The target is molybdopterin-guanine dinucleotide biosynthesis protein B, from Bacillaceae: MQICQIAGYKHSGKTTLMNQLVRYFSEKGLQVGSLKHHGHGGEPEGLEGTDSHQHLKSGSVVSGVQGGELTQLTLQMPFELDELIKLYGTFPLDLLLIEGYKQANYRKIVLIKNEADLSLLRELSNIIAVGTRDVTLVENQKYPVFDLNDLKKDISALADYIRRGFDG

We start from this 69-residue minibinder: GFSLPLSMQDDGSLYVELEVDLPPPRDDLSRLVITIRRRRDDGRVSYDVEIRVYNPDGTLDSELSFILR

At the site, one binder strand pairs with the target's backbone from Glu69 to Met77, and another runs along target Gln31 to Gly39. Binder side chains meet a hydrophobic surface that includes target Leu75, Met77, Phe79, Leu87 and Phe91. Every structure and outcome here is a computed prediction, with nothing measured in a lab.

## Step 1: Arg31

With threonine in place of the binder's Arg31, binding is predicted to be enhanced. Arginine forms a salt bridge with target Glu45 and lies against Thr74 and Gln76. Threonine touches target Leu47 instead, while binder Arg52 takes over the salt bridge. A compact, beta-branched residue may suit this strand better, and we carry it forward.

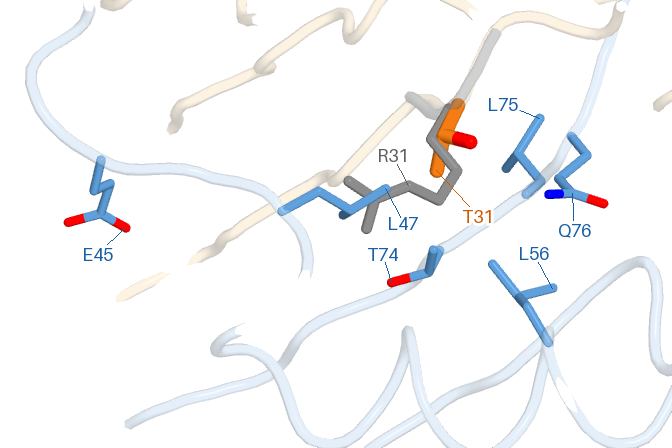
Threonine (orange) in place of Arg31 (gray), with target residues including Glu45, Leu47 and Gln76 in blue. The close-ups each come from a single predicted structure, whose polar contacts are dashed; the description keeps to bonds found in a majority of the models.

## Step 2: Thr31

Now we look at tyrosine in place of Thr31, and the prediction is reduced binding. Tyrosine keeps target Leu47, reaches His53 and Leu56, and hydrogen-bonds to Lys57 and Gln76, but binder Arg52 loses its salt bridge. Bulk here may cost more than the extra contacts repay. Threonine stays.

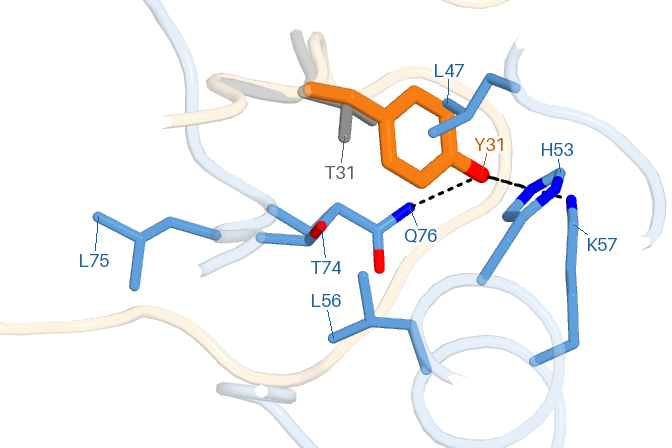
Tyrosine in place of Thr31, with target Leu47, His53, Leu56, Lys57 and Gln76.

## Step 3: Leu29, Arg52 and Leu64

With arginine in place of Leu29, tyrosine in place of Arg52 and asparagine in place of Leu64, predicted binding weakens sharply. The binder can no longer be placed reliably. In the best design so far, Leu29 touches target Gln76 to Pro78, Arg52 pairs with target Glu45, and Leu64 nestles among target Leu35, Tyr88 and Phe91. Losing hydrophobic packing is a plausible cause, though we cannot single out one swap. We keep none.

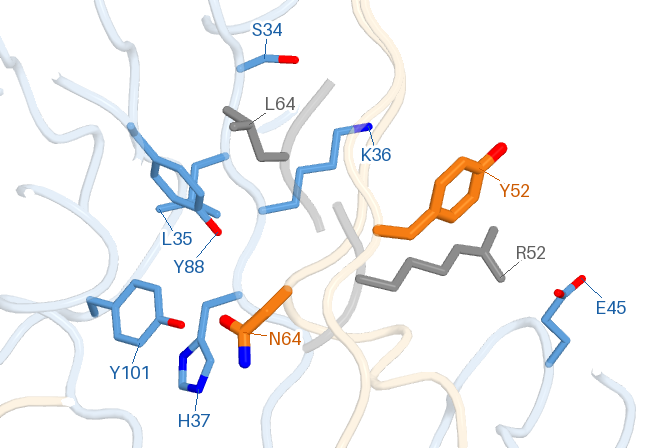
Asparagine in place of Leu64 and tyrosine in place of Arg52, laid onto the earlier pose, with target Leu35, Glu45 and Tyr88.

## Step 4: Leu32

What methionine in place of Leu32 produces is essentially unaltered predicted binding. This strand position keeps its backbone bond to target Leu75, and its side chain now meets Leu75 and Leu87 as well as Phe79. Binder Ser3 and Leu4 let go of target Thr90, perhaps offsetting the gain. Leucine stays.

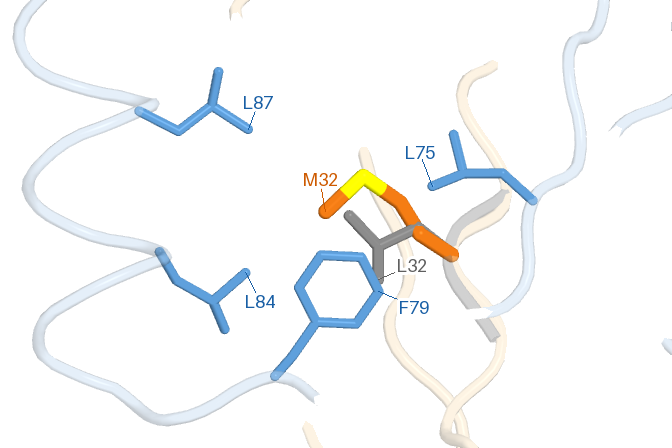
Methionine in place of Leu32, with target Leu75, Phe79 and Leu87.

## Step 5: Phe2

If we put leucine in place of Phe2, binding is expected to stay about the same. From the binder's N-terminal loop, either side chain covers target Leu75, Met77, Phe79 and Leu87, so this patch seems not to require an aromatic ring. The swap is not carried forward.

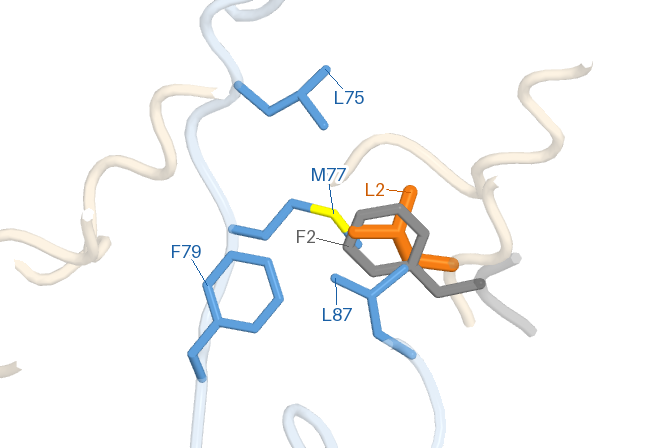
Leucine in place of Phe2, with target Leu75, Met77, Phe79 and Leu87.

## Step 6: Leu68

With methionine in place of Leu68, modelled binding is maintained. Near the end of the binder's last strand, both residues rest on target Pro92 and appear interchangeable. Elsewhere, a hydrogen bond to target Gln76 appears while others to Thr90 and Ser34 go. We keep leucine.

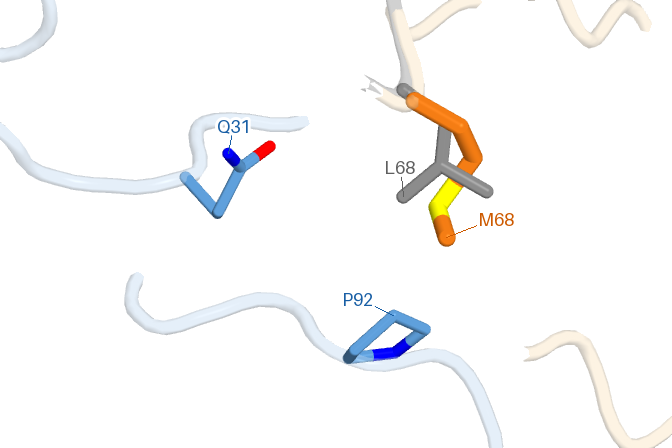
Methionine in place of Leu68, with target Gln31 and Pro92.

## Step 7: Ser30, Ile51 and Ser65

Next come glutamine in place of Ser30, serine in place of Ile51 and valine in place of Ser65. The predicted call is enhanced binding. Gln30 retains the backbone pairing with target Met77 and adds a hydrogen bond to the backbone of Phe79. Ser51 gives up target Phe91 but hydrogen-bonds to Tyr88. Valine, a good strand former, keeps position 65 paired with target Ser34 while losing the side-chain bond. Any of these could contribute, and all three join the best design so far.

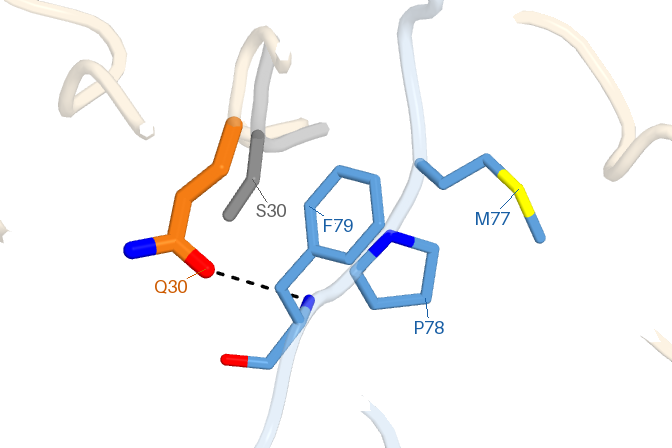
Glutamine in place of Ser30, with target Met77, Pro78 and Phe79.

## Step 8: Phe2

With asparagine in place of Phe2, computed binding weakens. Phenylalanine covers target Leu75, Met77, Phe79 and Leu87, whereas asparagine finds no lasting contact. A polar amide is probably a poor match for so oily a patch, and we drop the swap.

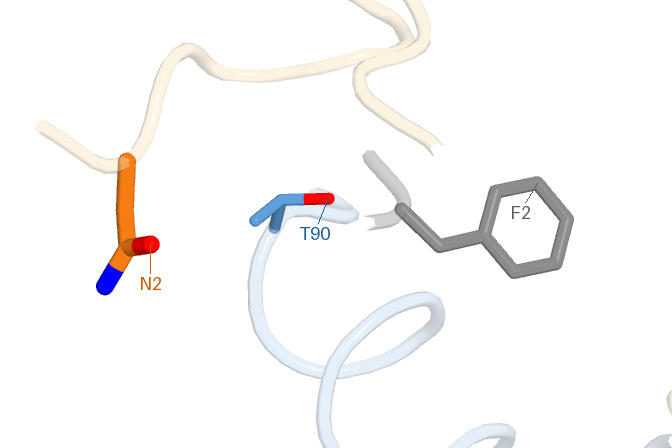
Asparagine in place of Phe2, with the old binder laid onto the new pose and target Thr90 drawn.

## Step 9: Ser3

What phenylalanine in place of Ser3 produces is much weaker predicted binding. Serine, in the N-terminal loop, sits against target Thr90, which the ring only grazes. Binder Val20 loses target Met77, while binder Leu4 gains target Leu87. These small shifts do not explain so large a drop. Serine stays.

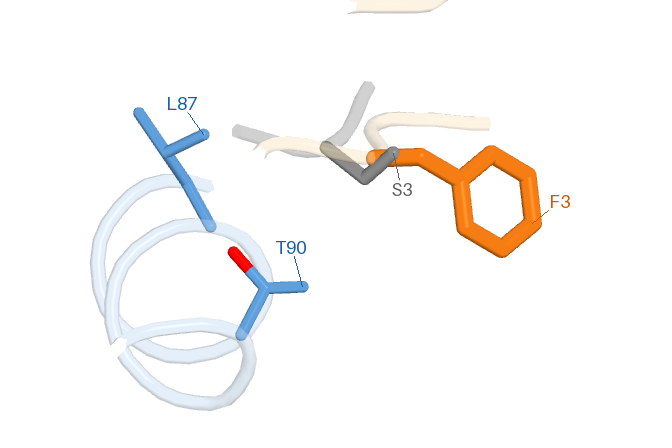
Phenylalanine in place of Ser3, with target Leu87 and Thr90.

## Step 10: Phe2

If we introduce valine in place of Phe2, binding is predicted to improve. Valine holds target Met77 and Leu87 but no longer reaches Leu75 or Phe79. Taken with leucine and asparagine, this suggests the position needs hydrophobic character more than size, although the contacts do not explain valine's advantage. We carry it forward.

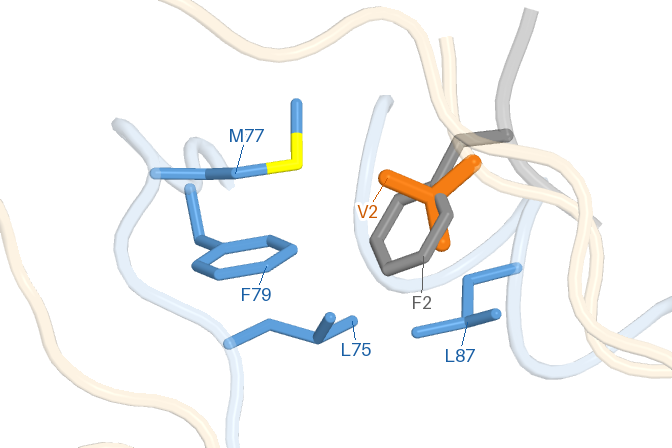
Valine in place of Phe2, with target Leu75, Met77, Phe79 and Leu87.

## Step 11: Leu22

With aspartate in place of Leu22, expected binding is reduced. Leucine reaches from a binder loop onto target Val61 and Val62, while aspartate makes no stable contact. Those valines presumably offer a carboxylate nothing in return for shedding water. We keep leucine.

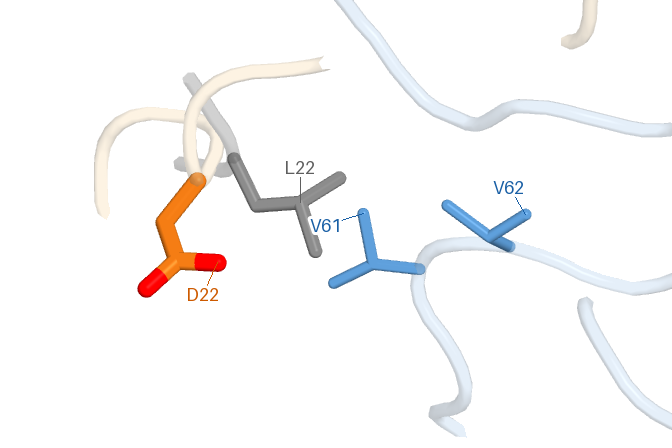
Aspartate in place of Leu22, with target Val61 and Val62.

## Step 12: Ser3

We turn to aspartate in place of Ser3, and the prediction is greatly reduced binding. Serine by now only brushes target Leu87 and Thr90, and aspartate settles on nothing. Elsewhere, contacts with target Leu73 and His40 are lost and a salt bridge to Glu69 appears. Since phenylalanine also fares badly, serine may help shape the loop, but its contacts alone give no answer. It stays.

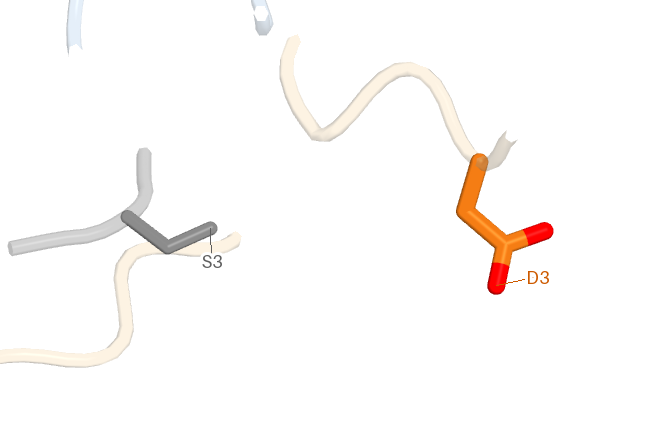
Aspartate in place of Ser3, with the old binder laid onto the new pose and no target residue near enough to draw.

## Step 13: Arg38, Asp41 and Ile67

With proline in place of Arg38, alanine in place of Asp41 and valine in place of Ile67, modelled binding weakens. Proline, which has no amide hydrogen, touches target Gly68 and Glu69 but loses the backbone pairing with Glu69. Binder position 67 loses its backbone bond to target Gln31, and position 41 has no consistent contact either way. Frayed strand ends may be responsible. We discard all three swaps.

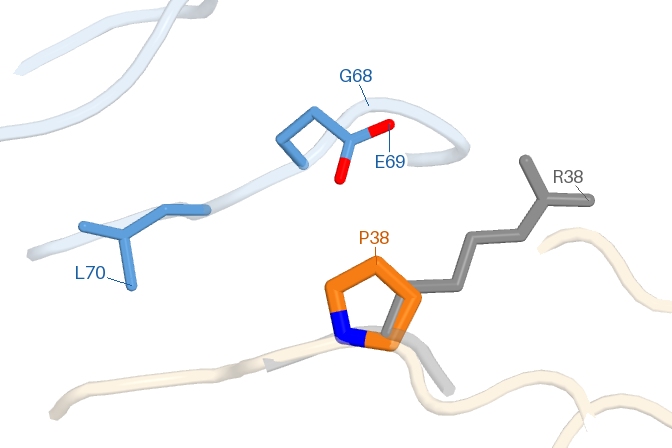
Proline in place of Arg38, with the old binder laid onto the new pose beside target Gly68, Glu69 and Leu70.

## Step 14: Met8, Leu32 and Arg38

What alanine in place of Met8, methionine in place of Leu32 and proline in place of Arg38 produce is far weaker predicted binding. Met32 adds target Leu87 and Tyr88 to its contacts, while proline again breaks the pairing with target Glu69. Binder position 8 has no firm target contact before or after. Met32 alone is neutral in an earlier background, so suspicion falls on the other swaps or the combination. None is kept.

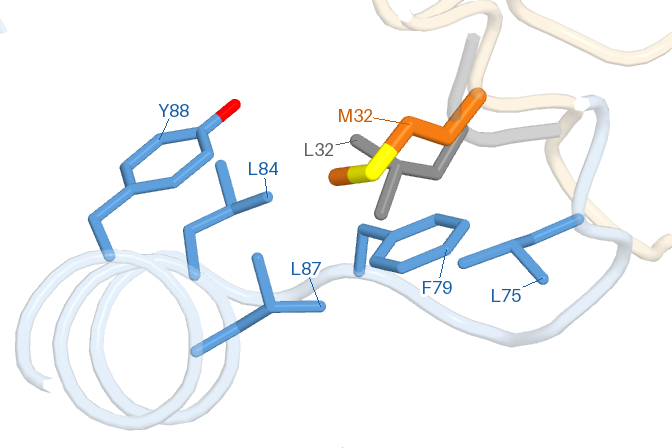
Methionine in place of Leu32, with target Leu75, Phe79, Leu87 and Tyr88.

## Step 15: Leu60

If we put lysine in place of Leu60, binding is expected to hold steady. This loop position keeps target His38 and trades its packing and backbone bond with Gly42 for a salt bridge to Glu45. Neighbouring binder residues lose contacts with target Gly39 and His40, so gains and losses may cancel. Leucine stays.

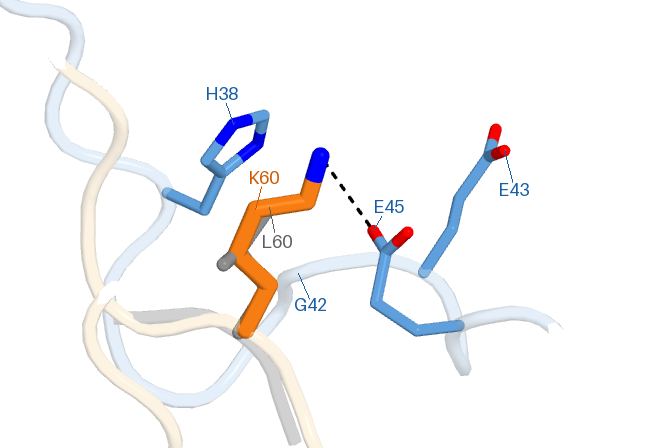
Lysine in place of Leu60, with target His38, Gly42 and Glu45.

## Step 16: Tyr54

With arginine in place of Tyr54, predicted binding is severely reduced. Tyrosine only skims target Pro44, yet the variant has no dependable bound arrangement. That contact cannot account for the result; perhaps this strand residue supports the binder's own fold. We keep tyrosine.

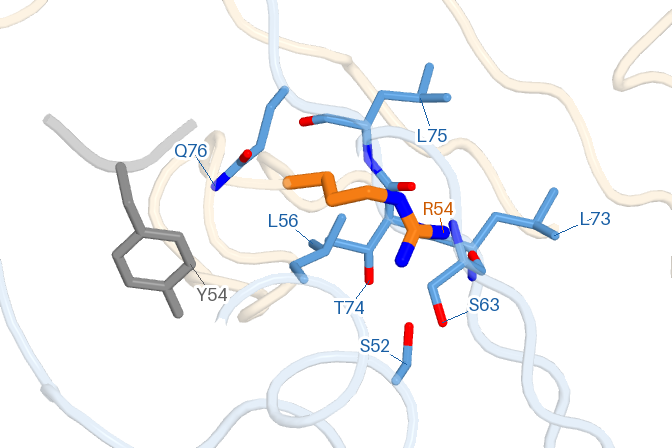
Arginine in place of Tyr54, laid onto the earlier pose, with target Leu56, Thr74 and Gln76 among those drawn.

## The resulting design

The overall best design comes from step 10: GVSLPLSMQDDGSLYVELEVDLPPPRDDLQTLVITIRRRRDDGRVSYDVESRVYNPDGTLDSELVFILR

It carries Val2, Gln30, Thr31, Ser51 and Val65, has a confidently modelled interface, and is predicted to bind far better than the start.

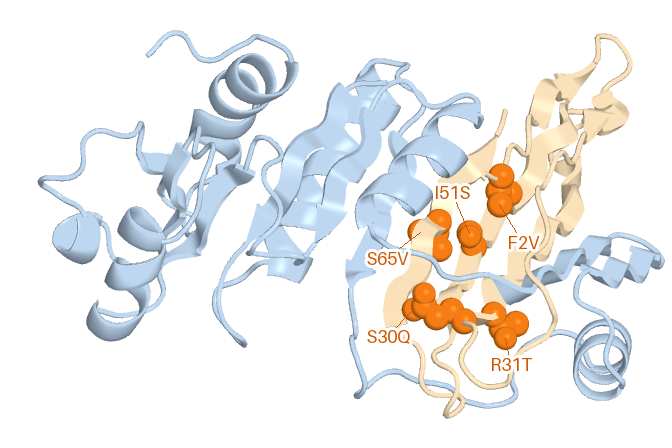
The final complex, with the target pale blue, the binder pale orange and side chains changed from the start as orange spheres.

So what does this target want? The predictions favor backbone pairing along binder positions 30 to 38 and 61 to 67, supported by hydrophobic side chains. Binder Leu22 covers target Val61 and Val62, binder Leu32 meets target Leu75 and Phe79, and binder Leu64 sits against target Leu35, Tyr88 and Phe91.

On the binder, they also favor a hydrophobic residue at 2, with valine the best tried, a compact threonine at 31, and Gln30, Ser51 and Val65 as a set. They argue against polar residues at 2 or 22, bulk at 31, and the combinations containing proline at 38 or asparagine at 64. Finally, they favor keeping Ser3 and Tyr54, which hardly touch the target yet give large predicted losses with every replacement tried.